Nanobody substitutions against a nematode glucosamine-phosphate N-acetyltransferase

The target is glucosamine-phosphate N-acetyltransferase from Rhabditida, an enzyme of amino sugar metabolism.

Target sequence: MPVSLFDEILLPINIKAPEGFCLRALRDNDFGYLELLKQLTSVGHVTKNDFEQRFLSMKKANSYYVVVLEHIQTAKIVGAATLVIEFKFIHGAGSRGRVEDVVVDESMRGQKLGVLLNRVLVDMAKTIGVYKLSLECKTELKPFYNKFGYSENLHFMVQRFDEPQSVLLD

Starting nanobody (VHH): QVQLQESGGGLVQPGGSLRLSCIASGRTESISSMGWFRQVPGKERTFVSGIDLSYGRTYYVNSVKGRFTISRDRAKNTVYLQMNSLKPEDTAVYYCAATPEGSGVYYWGQGTQVTVSS

Co-folded model of the target and the binder:
């Protein structure tokens, strides 16, 4: 039996996927999620065993909420978004949420699936009980995210450690 | 194929306590989580608290954290909601919910009324 990443009681009861789609938690046999992620960024070489081990780690941590949209007719994962919960000491030992890895299959664009996923994550964050929910986005996407209650506030600073490095002795 | 029966509702004064119970029967072996939702007339049903039956992880909406405690008795297929420091805004019909493994479908009880007033 497939195992869900998180307790699906946390999924909103008042936000429905469009006809032909199933909104659910990522399962431990959803290897097609890797194919979808390739449309967002570099995935690299991830074996089924790598997927399964990472899935178990995320489930044990209980801070990773990967929500997927399955296209029922094809059984393909065609949308996904991740809510990460970070425990804090500030705000009365509160929690903050972060949205990452929002992606919709190119073939499914124009059906407002990205809007659906964002509304789902905002609802889940409220249910889990965060003091704020944040994300990073390109400037042109600010109006899109404003629809869900986000406001621009701070700058995102990044340092990359996954770039190739020069061989100093050569 | 899962039946849920709530009990323990009633009338209580502000600051009081109630303990809700939900007994699951039928084909319960596939239930992955149970929890509580509440509904005020004219409004949508909203999440209150839940428990993962595999790992025992609990969840609470912010407005009840520190006041409500969800717990379970595996032997009796029963989930409890201990409600302390009750406020008038907690007045609602409380529904037990159960979620089967690998499904987003909820099973619902018939509801039990909780009224908090002087």
């Amino acid at each position: 039996m497939p195992v869900s990443l998180f307790d699906e009681i946390l999924l909103p009861i008042n936000i429905k996927a469009p006809e032909g789609f199933c909104l659910r938690a990522l399962r431990d046999n959803d290897f097609g999620y890797l194919e979808l992620l390739k449309q967002l960024t570099s995935v690299g070489h991830v074996t089924k065993n790598d997927f399964e081990q990472r899935f178990l780690s995320m489930k044990k941590a209980n801070s990773y909420y990967v929500v997927v949209l399955e296209h029922i007719q094809t059984a393909k994962i065609v949308g996904a978004a991740t809510l990460v919960i970070e425990f804090k000491f500030i705000h009365g030992a509160g929690s903050r949420g972060r949205v990452e890895d929002v992606v919709v299959d190119e073939s499914m664009r124009g059906q407002k699936l990205g809007v659906l996923l964002n509304r789902v994550l905002v609802d889940m964050a409220k249910t889990i009980g965060v003091y704020k929910l944040s994300l990073e986005c390109k400037t042109e996407l600010k109006p899109f995210y404003n629809k869900f209650g986000y406001s621009e506030n701070l700058h995102f600073m990044v340092q990359r450690f996954d770039e190739p490095q020069s061989v100093l002795l050569d | 194929q899962v039946q849920l029966q709530e009990s323990g509702g009633g009338l209580v004064q502000p600051g009081g306590s109630l303990r809700l119970s939900c007994i699951a029967s039928g084909r319960t072996e596939s239930i992955s989580s149970m929890g509580w939702f509440r509904q005020v007339p004219g409004k949508e049903r909203t999440f209150v608290s839940g428990i993962d039956l595999s790992y025992g992880r609990t969840y609470y909406v912010n407005s009840v954290k520190g006041r409500f405690t969800i717990s379970r008795d595996r032997a009796k297929n029963t989930v409890y909601l201990q409600m302390n420091s009750l406020k008038p805004e907690d007045t609602a019909v409380y529904y037990c919910a159960a979620t089967p493994e690998g499904s987003g479908v909820y099973y619902w009880g018939q509801g039990t009324q909780v009224t908090v007033s002087s």

The site centers on the target's N-terminal stretch, where acidic Asp7 and Glu8 adjoin hydrophobic Ile9, Leu10, Leu11 and Ile13. Residues 8 to 10 are helical and their neighbors lie in loops. Numbering is sequential along each chain and follows no antibody scheme.

Every structure and effect here comes from prediction, and no binding has been measured. Each mutant is compared with the baseline, the best design up to that point.

1. Q: The binder's Met34, in CDR1, only grazes the target's Ile9. What does M34W do?

A: It is expected to hurt, and the starting design stays the baseline. The mutant has no reliable binding pose. Residue 34 usually points into a nanobody's core, so a bulky indole may disturb the support for CDR1.

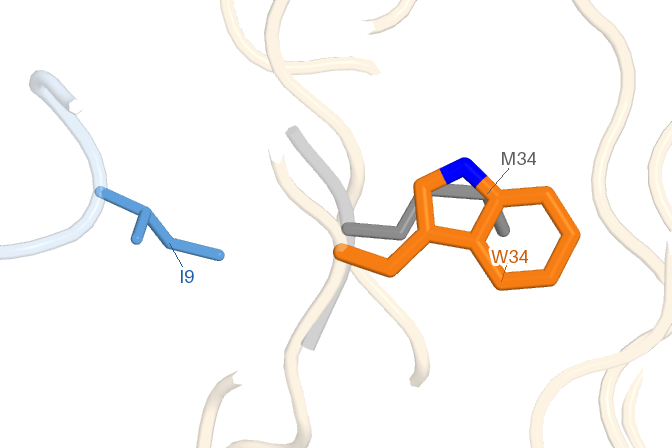
M34W near the target's Ile9, with the old side chain gray, the new one orange and target residues blue. Throughout, dashed lines are the polar contacts of just the one model drawn; a bond that most other predictions lack is treated as absent in the text.

2. Q: Tyr106, in CDR3, hydrogen-bonds to the target's backbone at Glu8, Ile9 and Leu11, and packs against Ile9 and Ile13. How does Y106D fare?

A: It is predicted to bind better and becomes the baseline. Asp106 makes no lasting contact with the target, so the contacts do not explain the gain. Perhaps removing the ring lets the rest of CDR3 settle more comfortably.

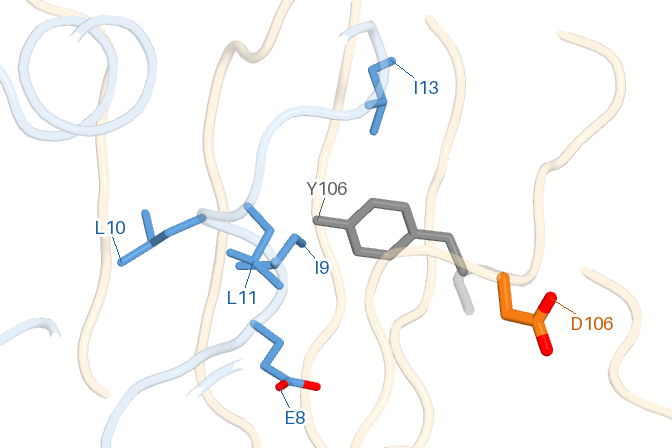
Y106D with the target's Glu8, Ile9, Leu10, Leu11 and Ile13.

3. Q: Pro100, also in CDR3, has no persistent contact with the target. What follows from P100E?

A: The substitution is computed to be unfavorable and is dropped. The nanobody can no longer be placed with confidence. Proline restricts the backbone and may shape the loop from a distance, while glutamate loosens it and adds negative charge facing an acidic site.

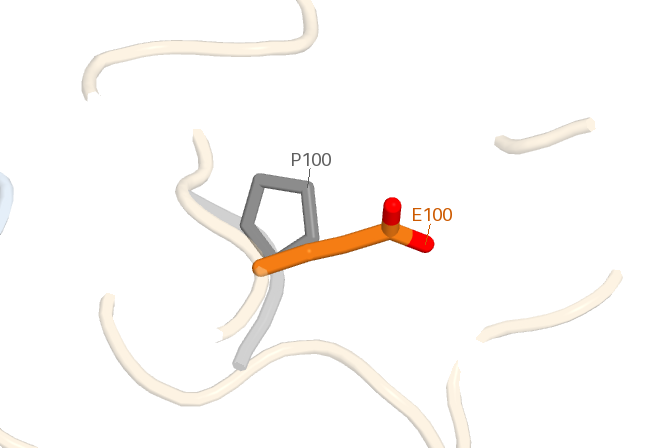
P100E, with no target residue near enough to be drawn.

4. Q: Gly104, in CDR3, brushes the target's Glu8. What is the effect of G104P?

A: This mutant is predicted to bind worse, so glycine stays. Its pose is uncertain. Glycine can adopt backbone angles forbidden to proline, and this turn of the loop may need them.

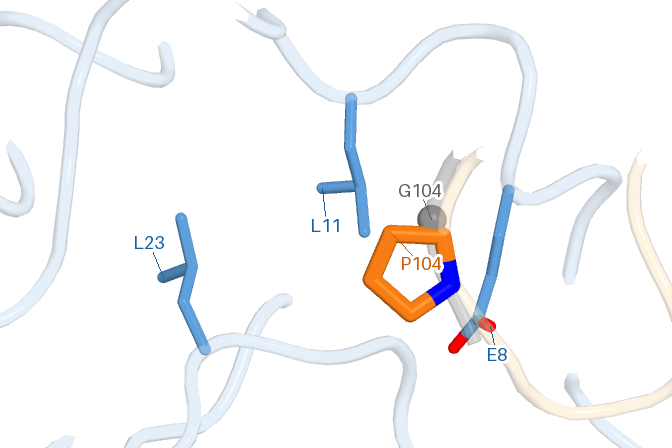
G104P with the target's Glu8, Leu11 and Leu23.

5. Q: The backbone of CDR3's Ser103 hydrogen-bonds to the target's Glu8. What happens with S103D?

A: It is expected to reduce affinity sharply and is set aside. No dependable pose emerges. Aspartate could in principle make the same backbone bond, but it would hold a carboxylate near Glu8, making repulsion a likely cause.

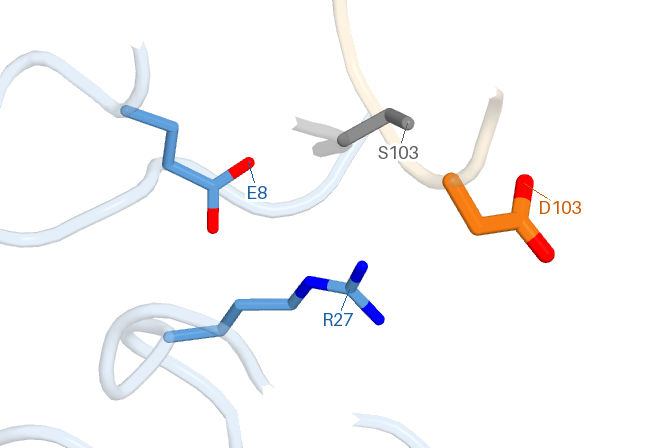
S103D laid onto the baseline's pose, with the target's Glu8 and Arg27.

6. Q: Val105, in CDR3, rests against the target's Ile9 and Ile13. Where does V105D lead?

A: It is predicted to be very damaging, and valine is kept. The modelled complex has no trustworthy arrangement. Burying a charge against two isoleucines probably costs the aspartate its water with no polar partner in return. The same amino acid can thus fare very differently at neighboring positions 105 and 106.

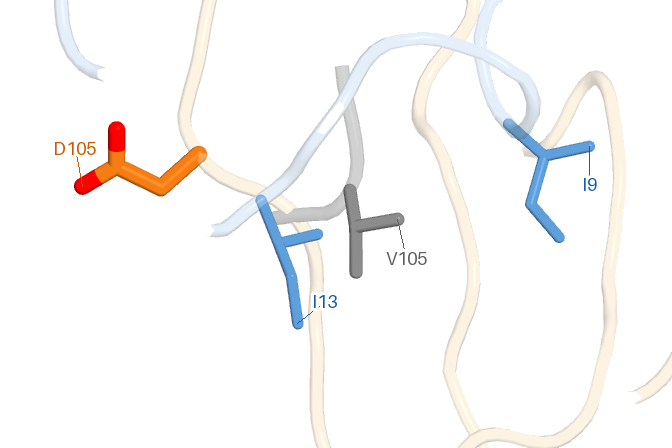
V105D overlaid on the baseline's pose, beside the target's Ile9 and Ile13.

7. Q: Ser33, in CDR1, hydrogen-bonds to the target's Asp7 and packs against Ile9. What comes of S33K?

A: The substitution is expected to hurt badly and is not retained. The mutant finds no convincing pose. Although lysine complements Asp7 in charge, its long side chain probably cannot fit where serine sits.

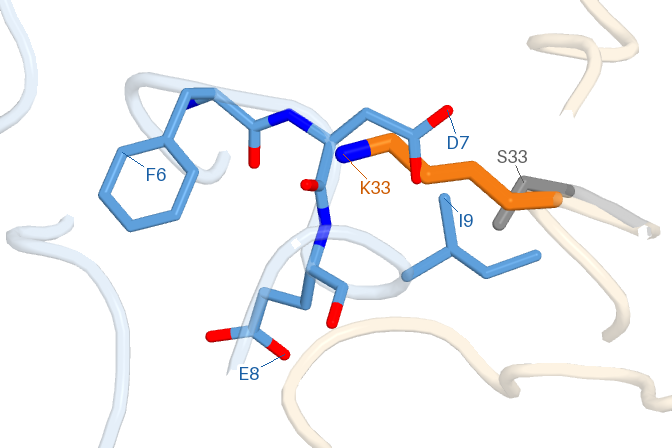
S33K placed on the baseline's pose, with the target's Phe6, Asp7, Glu8 and Ile9.

8. Q: Ile51, in CDR2, makes only glancing contact with the target's Asp7. How does I51W compare?

A: It is computed to be highly unfavorable, leaving the baseline unchanged. How this mutant would dock is unclear. Like residue 34, residue 51 normally faces inward, and tryptophan may push CDR2 out of shape.

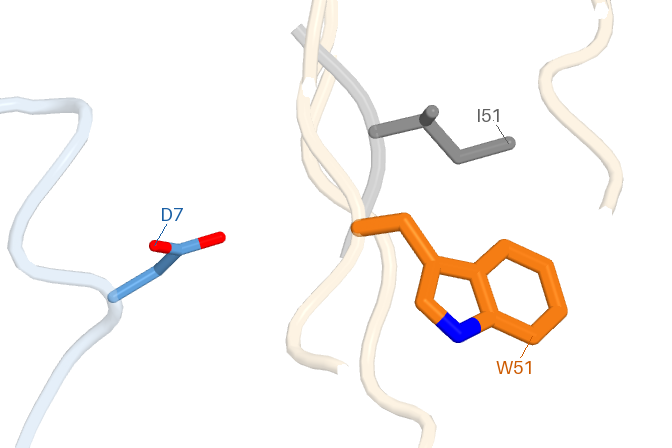
I51W near the target's Asp7.

9. Q: Gly35, at the end of CDR1, lightly touches the target's Ile9. What does G35S bring?

A: Much worse binding is predicted, so glycine remains. No well-defined pose is found. The absence of a side chain may leave room for Ile9, and even a small hydroxyl-bearing group could crowd that hydrophobic space.

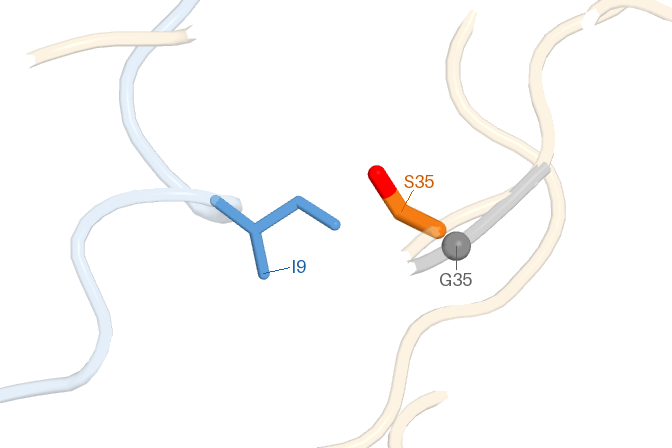
G35S superimposed on the baseline's pose, with the target's Ile9.

10. Q: Ser33 still bonds to the target's Asp7 and lies against Ile9. What about S33E?

A: It is expected to reduce affinity greatly and is discarded. Again the placement is unreliable. Glutamate may be repelled by Asp7, but since both charges fare badly here, limited room is the simpler shared explanation.

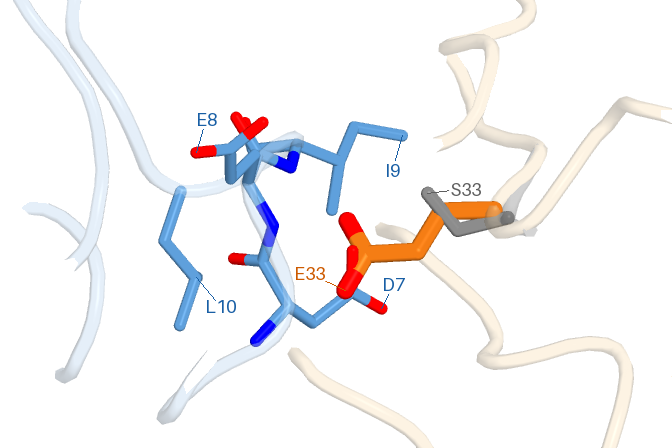
S33E laid onto the baseline's pose, among the target's Asp7, Glu8, Ile9 and Leu10.

11. Q: Asp52, in CDR2, sits close to the target's Asp7, which carries the same charge. What does D52N change?

A: It is expected to enhance affinity greatly, and the baseline becomes D52N/Y106D. Asn52 hydrogen-bonds to Asp7 and packs against it, and the binder's Tyr59 gains a hydrogen bond to the same residue. The amide keeps nearly the shape of aspartate while replacing its charge with a donor group, which likely turns repulsion into attraction.

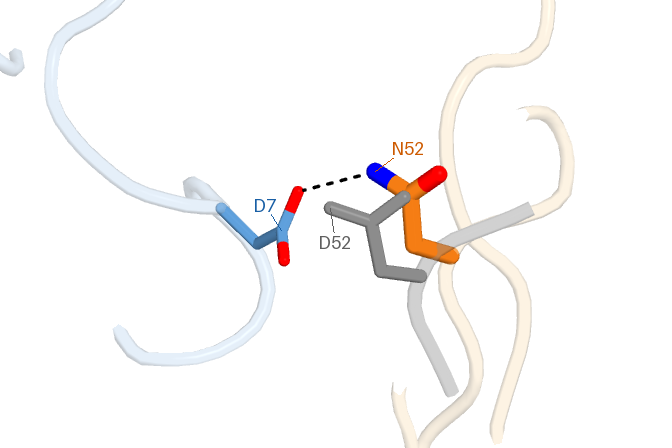
D52N beside the target's Asp7.

12. Q: Tyr59, in CDR2, now hydrogen-bonds to the target's Asp7 and packs against Asp7 and Leu10. How does Y59M do?

A: It is predicted to be tolerated, with no clear gain, so tyrosine stays. Met59 loses the hydrogen bond but packs against Asp7, Ile9 and Leu10. Elsewhere the binder's Arg57 forms a salt bridge with Asp7, and its Ser33 loses contact with Ile9. These gains and losses plausibly cancel.

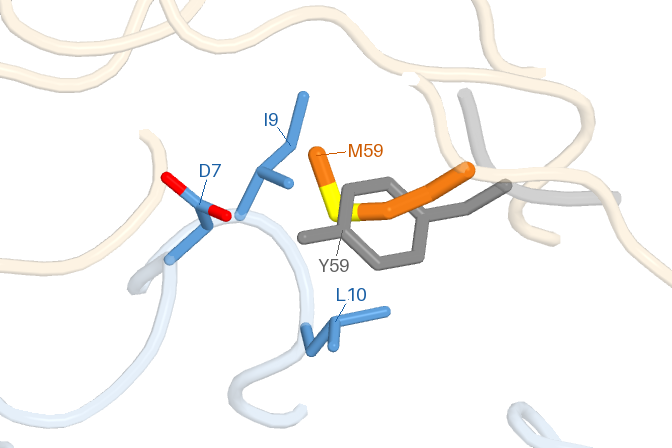
Y59M with the target's Asp7, Ile9 and Leu10.

13. Q: Thr99, in CDR3, packs against the target's Glu8. What results from T99S?

A: The substitution is computed to be about neutral and is not carried forward. Ser99 touches Ile9 instead, and the binder's Glu101 gains a hydrogen bond to the backbone of the target's Ser4. Threonine's methyl group seems dispensable, with either small side chain fitting.

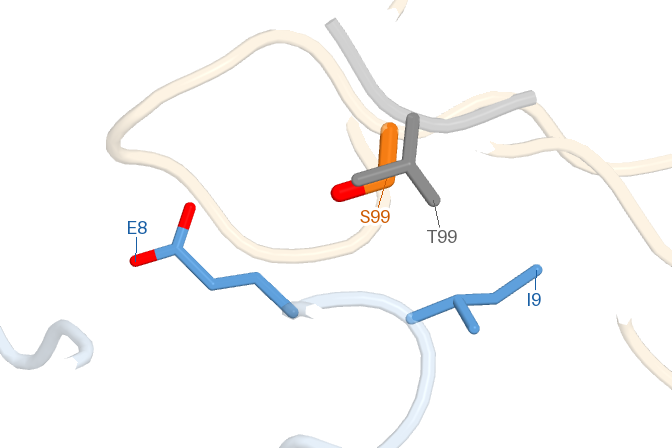
T99S with the target's Glu8 and Ile9.

14. Q: Asp106, in CDR3, holds no regular contact with the target. What is the effect of D106K?

A: It is predicted to be advantageous, making D52N/Y106K the baseline. Lys106 has no lasting contact either, so direct interactions cannot account for the result. Exposed polar side chains may suit this position better than tyrosine, with positive charge preferred at long range by the acidic site.

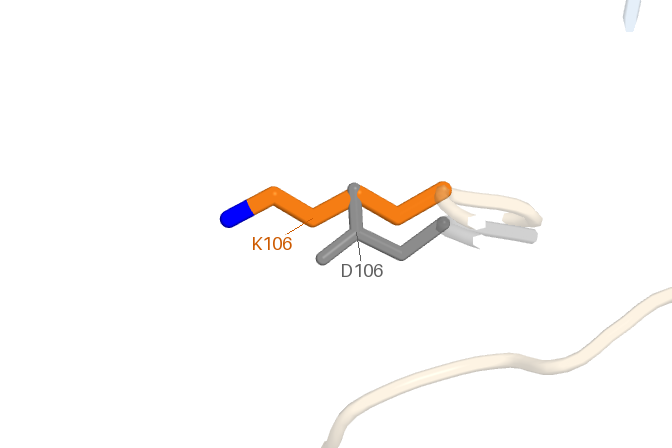
D106K, with no target residue close enough to be shown.

15. Q: In this baseline, Gly104 skims the target's Glu8 and Leu11. What does G104P do here?

A: It is expected to hurt, as it did before, and is left out. This time Pro104 is modelled packing against Leu11. The added contact apparently cannot repay the lost backbone freedom, a reading that fits both backgrounds.

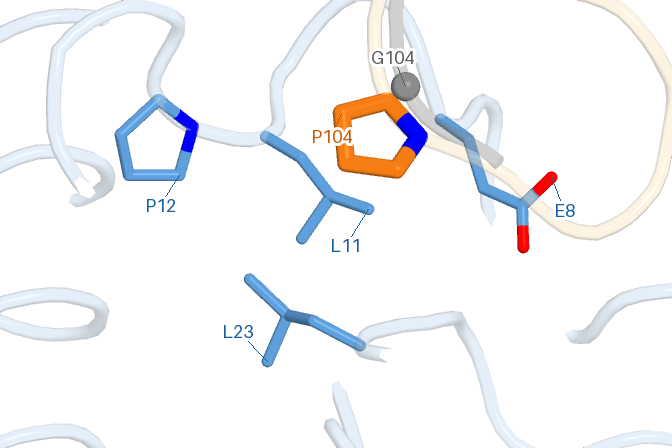
G104P with the target's Glu8, Leu11, Pro12 and Leu23.

16. Q: Tyr55, in CDR2, lay against the target's Lys59 in the starting design but now has no stable contact. How does Y55T fare?

A: It is predicted to be tolerated without improving matters, so the baseline stands. Thr55 also stays clear of the target, suggesting that this side chain contributes little to the current interface.

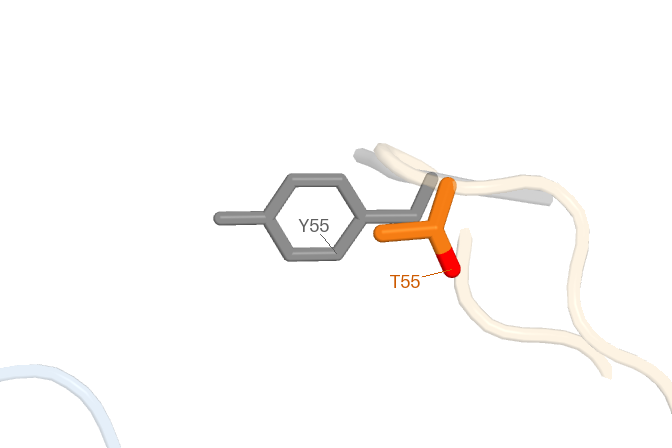
Y55T, with no target residue within drawing range.

17. Q: Thr99 now packs against both Glu8 and Ile9 of the target. What follows from T99F?

A: The mutant is predicted to bind far worse, and threonine is kept. Phe99 touches the same two residues. The binder's Arg57 gains a hydrogen bond to the target's Tyr65, and its Lys106 reaches Ile13. However, the backbones of Gly102 and Ser103 lose their bonds to Glu8, and framework Phe47 loses contact with Leu10. The ring probably wedges the interface out of register where threonine and serine both fit.

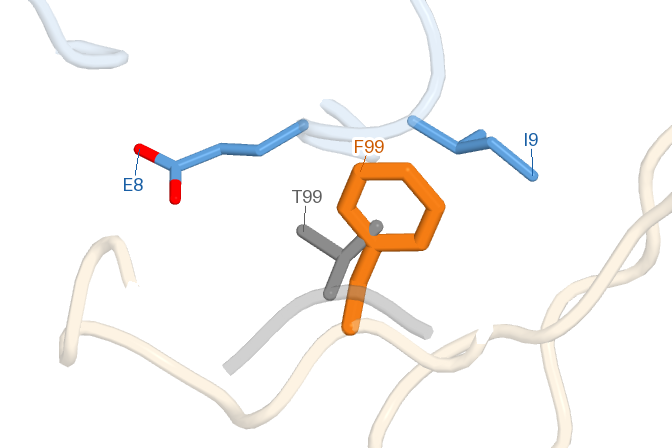
T99F with the target's Glu8 and Ile9.

The best design overall is D52N/Y106K. It is predicted to bind far better than the starting nanobody, and its interface is modelled with confidence.

Final sequence: QVQLQESGGGLVQPGGSLRLSCIASGRTESISSMGWFRQVPGKERTFVSGINLSYGRTYYVNSVKGRFTISRDRAKNTVYLQMNSLKPEDTAVYYCAATPEGSGVKYWGQGTQVTVSS

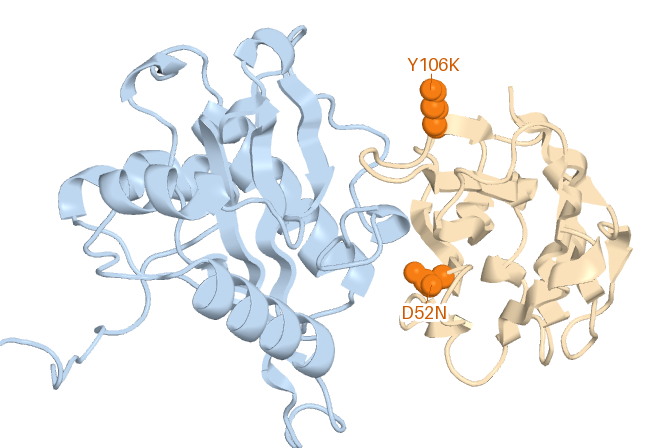
The whole final complex, with the target pale blue, the binder pale orange and the substituted side chains at 52 and 106 as orange spheres.

What does this target want from a binder? The predictions favor a hydrophobic surface for its Ile9, Leu10 and Ile13, supplied by the binder's Val105 and framework Phe37, Phe47 and Trp108. The framework was not varied, so its role rests on modelled contacts alone. The target's Asp7 is well served by neutral hydrogen-bond donors, Asn52 and Tyr59, although methionine is tolerated at 59. Its Glu8 is held by the backbone of the binder's Gly102 and Ser103.

Around those contacts, the predictions favor small side chains at binder positions 33 and 99, glycine at 35 and 104, and proline at 100. Lysine does best of the residues tried at 106, while 55 accepts tyrosine or threonine. The changes to avoid are negative charge beside the target's Asp7 or Glu8, charge against its isoleucines, long charged side chains at 33, and large rings at 34, 51 or 99.